# Nanobody substitutions against urease subunit gamma

Target, urease subunit gamma: MNLTPREKDKLLISMAAMVARRRLERGVKLNYPEAIALISDFVVEGARDGRPVAELMEAGAHVIGRSQVMEGVAEMIHDVQVEATFPDGTKLVTVHEPIR

Starting nanobody (VHH): QLQLQESGPGLVKPSETLSLTCTVSGGSVLFGFLPAGWIRQPPGKGLEWIGHIIAFSIRTYNPSLENRVTISVDTSKNQFSLKLSSVTAADTAVYYCARGRGDDPDDYHRGQGTLVTVSS

Modelled complex:
């Protein structure tokens, strides 16, 4: 398997999100990079599934709640912009105030 | 030893685009989930976060600037860049590039800074 830099990037996001998910399931509050990874992976995987941009923008704000992250993390993340590949091309998905 | 160096014009006319480049040496511009981004300090004010990029595909921007700011990366040159459009005198500041050091967003490598003046 010969991965492009962008394919390696998507794999990195997926692996980081899997680790973050396991920690969350154990009741560990997530730090900044773990929260970013989970939100970004949701968008990347949703795009791969062909979900519309508008759906991912809205649903991405419900992936993680404030109680699931370490103190201060929610306030550090105002918007997350994810460049994601859809069946019909690459598009930019912005999740506004992703941790509520 | 990671080192960051800002380059670009020190003077930009109002309404034009401010364009800066950060050259990274001693390490990769993109590394794991470490953010690479830009901070500025207007005269007589504190530091203001502009935005950062994580990996190729994840960006976060200061909401007050997000309509005017683009951060991009060029891994072949080990560089990342800032473009800030439609500048005014309020955008006069010392601009620093920065790259995260760990999972604490307040722990980062920072360049020496470059003054950009917006003036006619």
């Amino acid at each position: 398997m010969n991965l492009t830099p962008r394919e390696k990037d998507k794999l990195l996001i997926s692996m980081a999100a899997m680790v973050a998910r396991r920690r969350l399931e154990r009741g560990v509050k997530l730090n900044y990079p773990e929260a970013i990874a989970l939100i970004s992976d949701f968008v990347v995987e949703g795009a791969r599934d062909g979900r519309p941009v508008a759906e991912l923008m809205e649903a991405g704000a419900h992936v993680i709640g404030r109680s699931q992250v370490m103190e201060g993390v929610a306030e550090m993340i105002h918007d997350v912009q994810v460049e994601a590949t859809f069946p019909d091309g690459t598009k930019l998905v912005t999740v506004h105030e992703p941790i509520r | 030893q990671l080192q960051l160096q800002e380059s670009g014009p020190g003077l930009v006319k109002p309404s034009e685009t401010l364009s800066l480049t950060c050259t990274v040496s001693g390490g990769s511009v993109l590394f794991g989930f470490l953010p690479a981004g830009w901070i500025r300090q207007p005269p007589g004010k504190g530091l203001e976060w502009i935005g950062h990029i994580i990996a190729f595909s994840i960006r976060t921007y200061n909401p007050s600037l997000e309509n005017r700011v683009t951060i991009s990366v060029d891994t072949s040159k080990n560089q990342f860049s800032l473009k800030l459009s439609s500048v005014t005198a309020a955008d006069t500041a010392v601009y620093y590039c920065a790259r995260g050091r760990g999972d604490d967003p307040d722990d980062y490598h920072r360049g020496q800074g470059t003054l950009v003046t917006v003036s006619s």

The site on the target has a helical face, with a hydrophobic patch of L12, I13, A16, P33, I36 and A37, and a neighbouring strand that runs from D79 to E83. The nanobody rests F33 of CDR1 on the patch, reaches both helices and strand with CDR2, and meets target M76 with P105 of CDR3. Residues are numbered sequentially along each chain, with no antibody numbering scheme.

All structures and changes in binding described here come from computation, not measurement.

## Round 1: I58Y

Binder I58, in CDR2, sits against I13, I36 and S40 on the target's helices. With tyrosine in its place, predicted binding is much weaker. The variant cannot be placed reliably on the target, but a long, hydroxyl-tipped ring plausibly fits this space poorly.

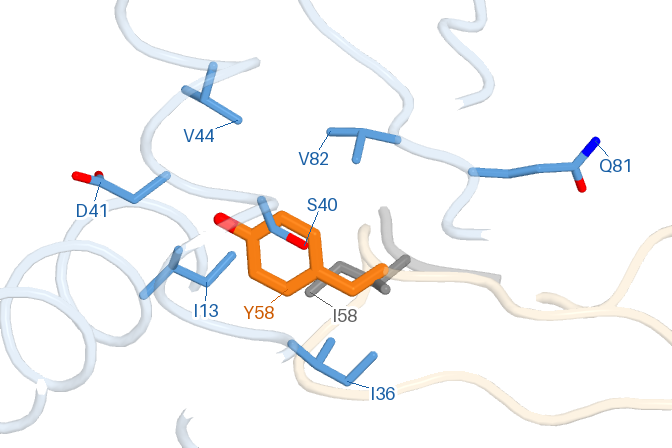
I58Y, with the old side chain in gray, the new one in orange, and target residues including I13, I36 and S40 in blue. The close-ups each come from a single predicted structure, whose polar contacts are dashed; the text follows the consensus of the predictions, so the two can differ.

## Round 2: I58F

Phenylalanine replaces the same isoleucine beside target I13, I36 and S40. Predicted affinity falls sharply, again without a dependable model of the complex. Tyrosine's hydroxyl is therefore unlikely to be the whole problem, and the ring's size or shape is the better suspect.

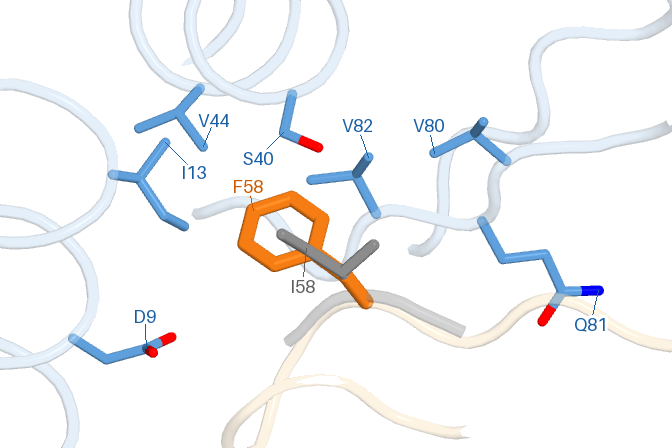
I58F laid onto the earlier design's pose, near target I13, S40 and V82.

## Round 3: A55Y+D103N

Binder A55 in CDR2 only grazes target D9, and D103 in CDR3 lightly brushes target N31 and P33. The pair is predicted to weaken binding. Its placement is uncertain, so the added bulk at 55 cannot be separated from the lost charge at 103.

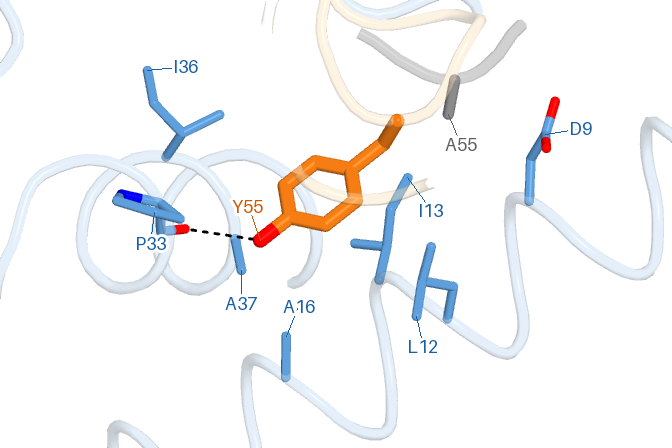
A55Y with target D9, L12, I13 and nearby helix residues.

## Round 4: F56N+P105M

Binder F56 lies against target P5, R6 and D9, with a backbone hydrogen bond to D9, while P105 rests on target M76. Predicted affinity falls when both are replaced. No trustworthy arrangement emerges; losing either the aromatic surface or proline's restraint on CDR3 could be responsible.

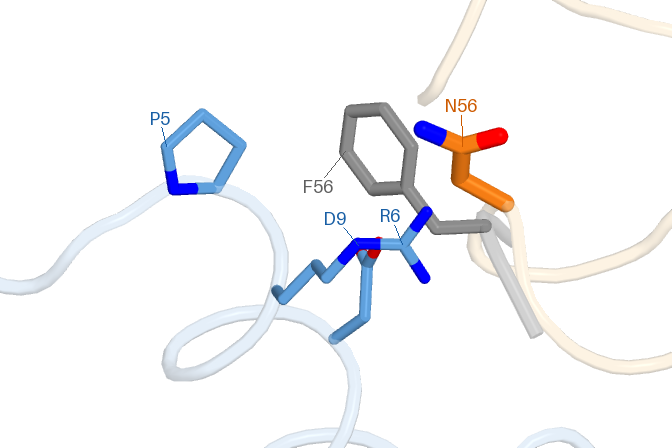
F56N beside target P5, R6 and D9.

## Round 5: S57R+R59G

Binder S57 hydrogen-bonds to target D9 and lies against E83, pairing with its backbone. Binder R59 pairs with the backbone of target Q81 and forms a salt bridge with E83. Predicted binding is far weaker for this variant, and its position is unresolved. Arginine may crowd the serine's place, and glycine may loosen the segment that follows the target strand.

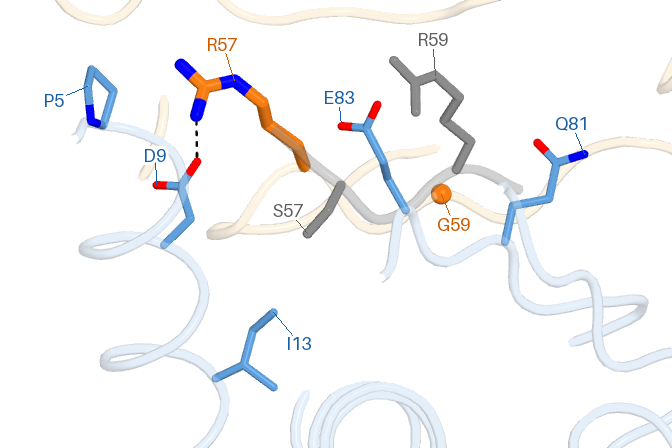
S57R+R59G with target D9, Q81 and E83.

## Round 6: A55L+T60V

Both CDR2 residues make only marginal contact, A55 with target D9 and T60 with target Y32, D79 and V80. Predicted affinity rises greatly, and this becomes the best design so far, with both substitutions carried forward.

L55 now presses against target D9, L12 and I13, while V60 lightly touches Y32, I36 and the stretch from M76 to V80. Binder Y61 gains a backbone hydrogen bond with target D79, although R59 loses its salt bridge to E83. Leucine probably covers more of the hydrophobic patch, and valine may suit its partly nonpolar surroundings, but neither is tested alone.

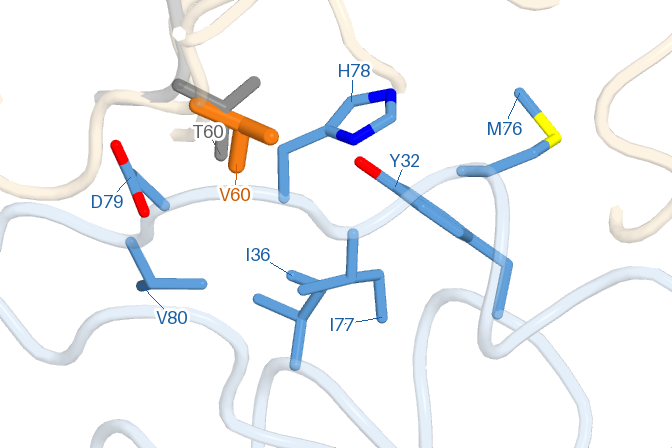
T60V among target Y32, I36 and M76 through V80.

## Round 7: I54L

Binder I54 leans on target I36, and leucine offers the same atoms with different branching. The substitution is predicted to weaken binding greatly. L54 leaves I36 and only skims target Y32, and the backbone bond between binder Y61 and target D79 disappears. Side-chain shape here seems to help seat the rest of CDR2.

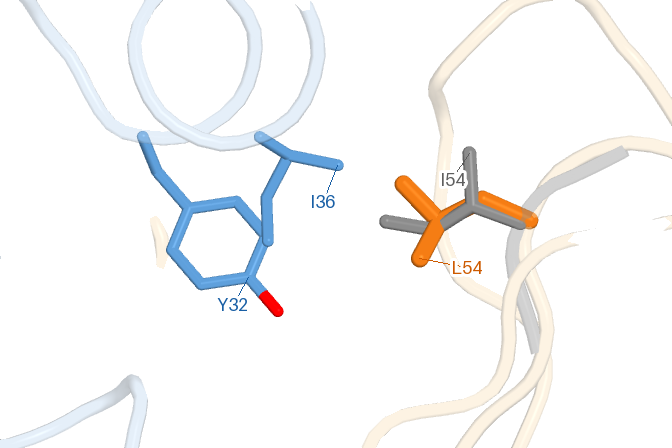
I54L near target Y32 and I36.

## Round 8: F56E

Glutamate replaces the binder ring that covers target P5, R6 and D9. Predicted binding is weaker. E56 makes a salt bridge with R6, but the ring's packing and the backbone bond to D9 are gone, as are the contact of binder I54 with I36 and the bond from Y61 to D79. The new charge pair apparently does not repay these losses.

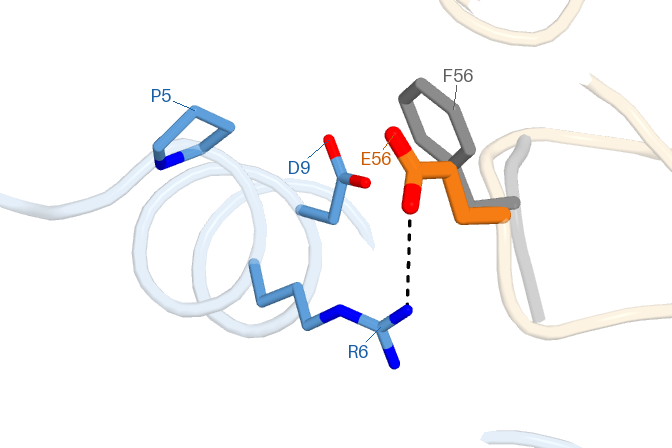
F56E with target P5, R6 and D9.

## Round 9: I54L+D103Y

In the best design so far, I54 contacts target I36, and D103 sits at the fringe of target N31, Y32 and P33. Together the substitutions lower predicted affinity. L54 makes only glancing contact with Y32 and I36, while Y103 settles on P33. The predicted loss is smaller than for I54L alone, suggesting that the ring against proline partly compensates.

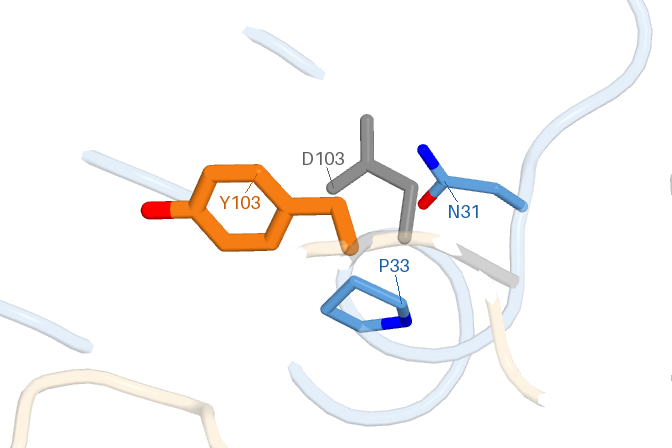
D103Y beside target N31 and P33.

## Round 10: H52M+I58L

Binder H52 hydrogen-bonds to target Y32, and I58 nestles among target I13, I36 and S40. Predicted affinity drops steeply with this pair, and the modelled complex is too uncertain to read. Methionine is a poor stand-in for a hydrogen-bonding histidine, and leucine may have the wrong shape for 58; either could matter.

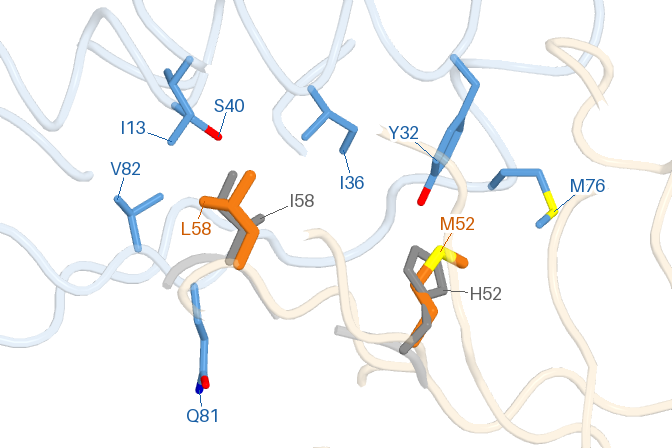
H52M+I58L with target I13, Y32, I36 and S40.

## Round 11: L55Y+V60Y

Tyrosines replace binder L55, which covers target D9, L12 and I13, and V60, which lies loosely by Y32, I36 and M76 through V80. The result is much weaker predicted binding, with no reliable docking geometry. One or both rings may be too large, since a lightly touching residue need not have spare room around it.

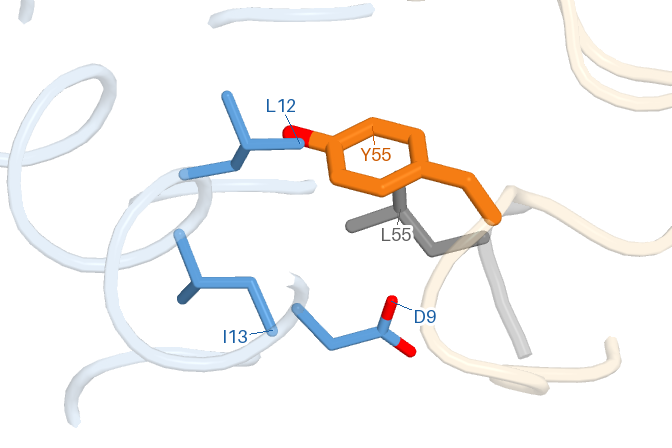
L55Y laid onto the earlier design's pose, by target D9, L12 and I13.

## Round 12: L55F+I58S

Binder L55 meets target D9, L12 and I13, while I58 meets I13, I36 and S40. Changing both is predicted to weaken binding severely.

F55 now lies on I13, I36 and A37, and S58 hydrogen-bonds to S40. Binder F33 loses its packing on I13 and A37, and F56 loses P5. In exchange, binder H52 and I54 gain packing on Y32 and P33 respectively, and R59 regains its salt bridge. The new ring may compete with F33 for the patch, while serine may leave the space at 58 underfilled.

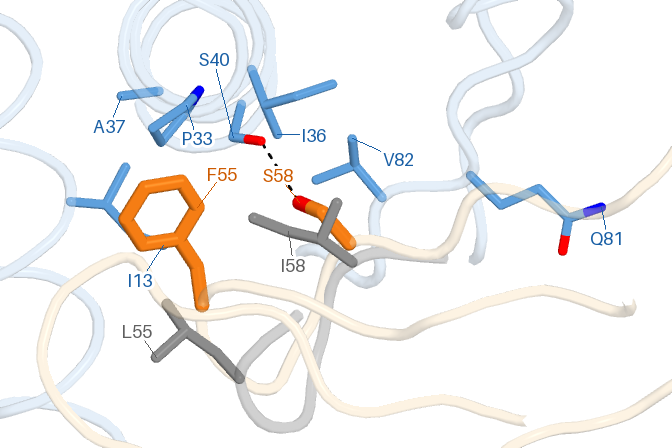
L55F+I58S with target I13, I36, A37 and S40.

## Round 13: H52F+V60N

Binder H52 supplies the hydrogen bond to target Y32, and V60 has light contacts with Y32, I36 and M76 through V80. Predicted binding is far weaker after the two substitutions.

F52 rests on Y32 without the hydrogen bond. N60 bonds to the backbone of target M76, H78 and D79 and touches I77. Other binder residues gain packing on Y32 and D79, while F56 loses R6. These mostly added contacts do not explain the result, though losing the histidine's bond or burying a polar amide could be costly.

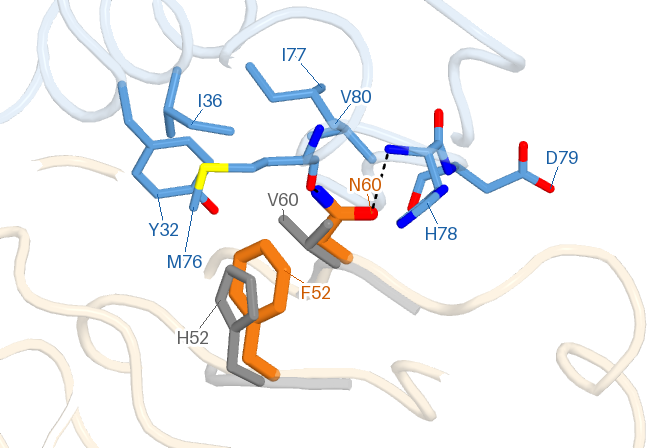
H52F+V60N near target Y32 and M76 through V80.

## Round 14: R59N

Binder R59 holds target Q81 through a backbone-to-backbone hydrogen bond. Asparagine causes a large fall in predicted affinity and leaves the binding mode uncertain. A backbone contact alone does not account for this. Asparagine may favor the extended conformation less, or arginine's charge may help near the acidic strand even without a salt bridge.

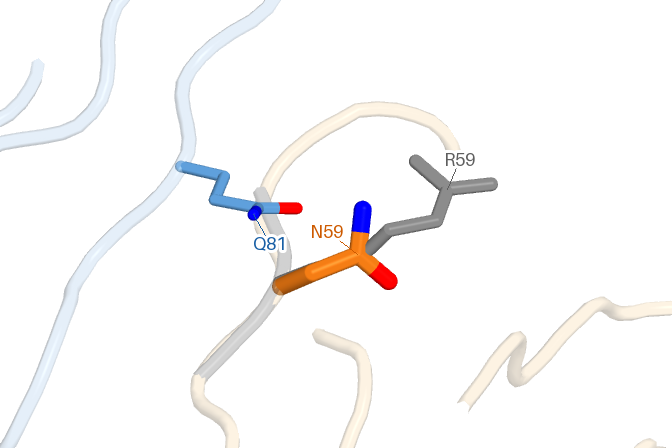
R59N beside target Q81.

## Round 15: S57F

Binder S57 links helix and strand, with hydrogen bonds to target D9 and to the backbone of E83. Phenylalanine makes predicted binding much weaker. The ring contacts target D9, K10, I13 and V82, and the E83 backbone pairing survives. However, both 57 and binder F56 lose their hydrogen bonds to D9, and F56 leaves P5. A small polar residue seems necessary to keep this network together.

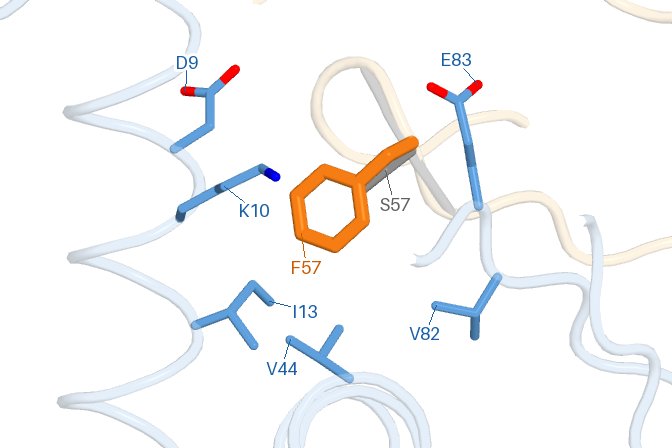
S57F among target D9, K10, I13, V82 and E83.

## Round 16: I54R

Arginine replaces the binder isoleucine that rests on target I36. Predicted affinity falls a long way, and no credible placement is found. Taken with I54L, this suggests that the position prefers a compact hydrophobic side chain branched close to the backbone.

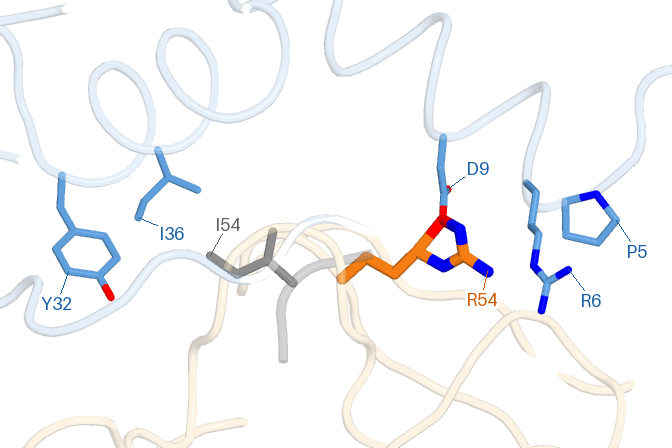
I54R with target R6, D9, Y32 and I36.

## Round 17: F56M

Methionine takes the place of binder F56 over target P5, R6 and D9. Predicted binding is essentially unchanged, and the best design so far keeps phenylalanine. M56 retains the backbone bond to D9 without the ring's packing. Set against F56E, this suggests that the ring is dispensable as long as the loop stays seated.

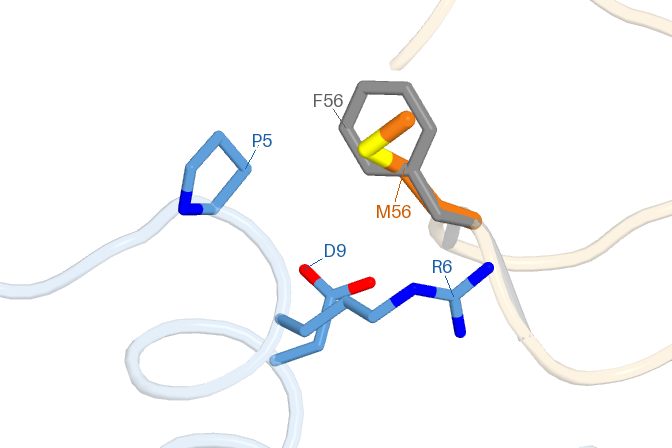
F56M next to target P5, R6 and D9.

## Round 18: Y61M

Binder Y61, in CDR2, pairs with the backbone of target D79. Methionine is predicted to strengthen binding and is carried forward. M61 keeps that bond and adds packing against target Q81, while binder D103 gains contact with P33. The flexible side chain probably lies along the strand more easily than the ring does.

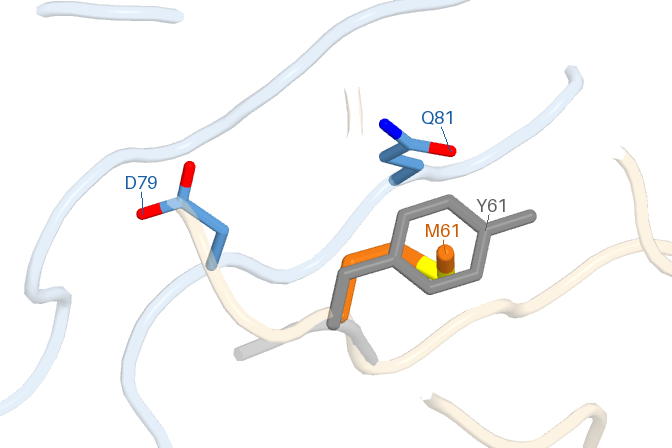
Y61M beside target D79 and Q81.

## Round 19: D106R

Binder D106, in CDR3, scarcely reaches target M76. With arginine, predicted affinity rises, and the substitution is kept. R106 lies against M76, plausibly using the nonpolar part of its long side chain. The charge reversal may also suit nearby target E71, although no salt bridge is modelled.

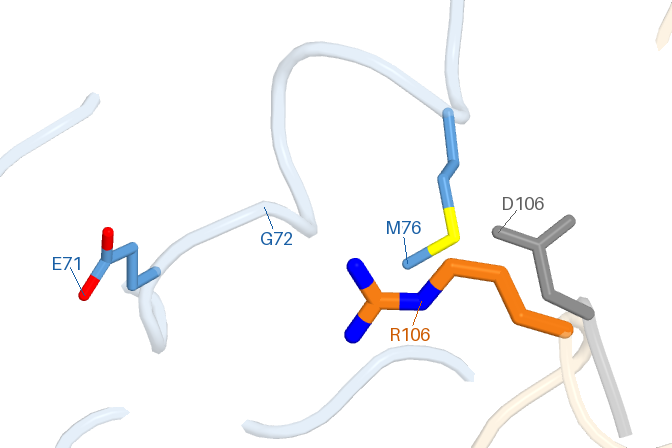
D106R near target E71, G72 and M76.

## The best design and what the target wants

The best design overall carries A55L+T60V+Y61M+D106R, and its predicted binding is far stronger than that of the start. Its interface is modelled with confidence.

Final sequence: QLQLQESGPGLVKPSETLSLTCTVSGGSVLFGFLPAGWIRQPPGKGLEWIGHIILFSIRVMNPSLENRVTISVDTSKNQFSLKLSSVTAADTAVYYCARGRGDDPRDYHRGQGTLVTVSS

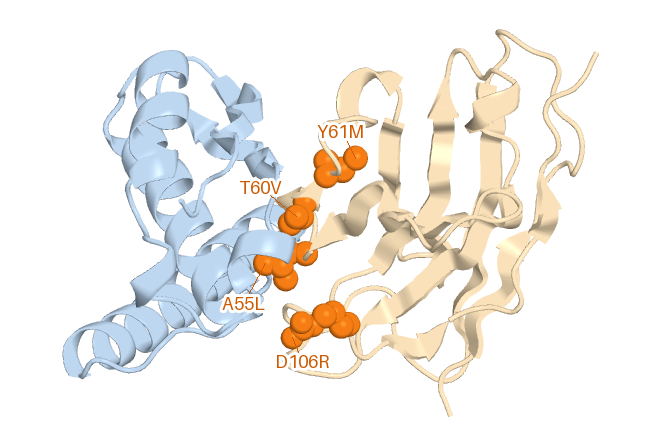
The whole final complex, with the target in pale blue, the binder in pale orange, and side chains that differ from the start as orange spheres.

On the target's helices, the predictions favor closely fitted hydrophobic side chains: binder F33 across the patch, isoleucine at 54 and 58, and leucine at 55, introduced together with valine at 60. They also favor keeping the polar anchors, H52 for target Y32 and a small S57 for target D9. Position 56 accepts either phenylalanine or methionine.

Along the target strand, the predictions favor backbone pairing of binder 57, 59 and 61 with E83, Q81 and D79, with arginine at 59 and methionine at 61. In CDR3, they prefer arginine to aspartate at 106, against target M76.

They argue against aromatic rings at 57 and 58, leucine or arginine at 54, glutamate at 56 and asparagine at 59. Rings at 55 or 60 and replacements of H52 also fare poorly, though these are tested only in pairs. A new contact generally does not raise predicted affinity when it comes at the expense of the existing fit of CDR2.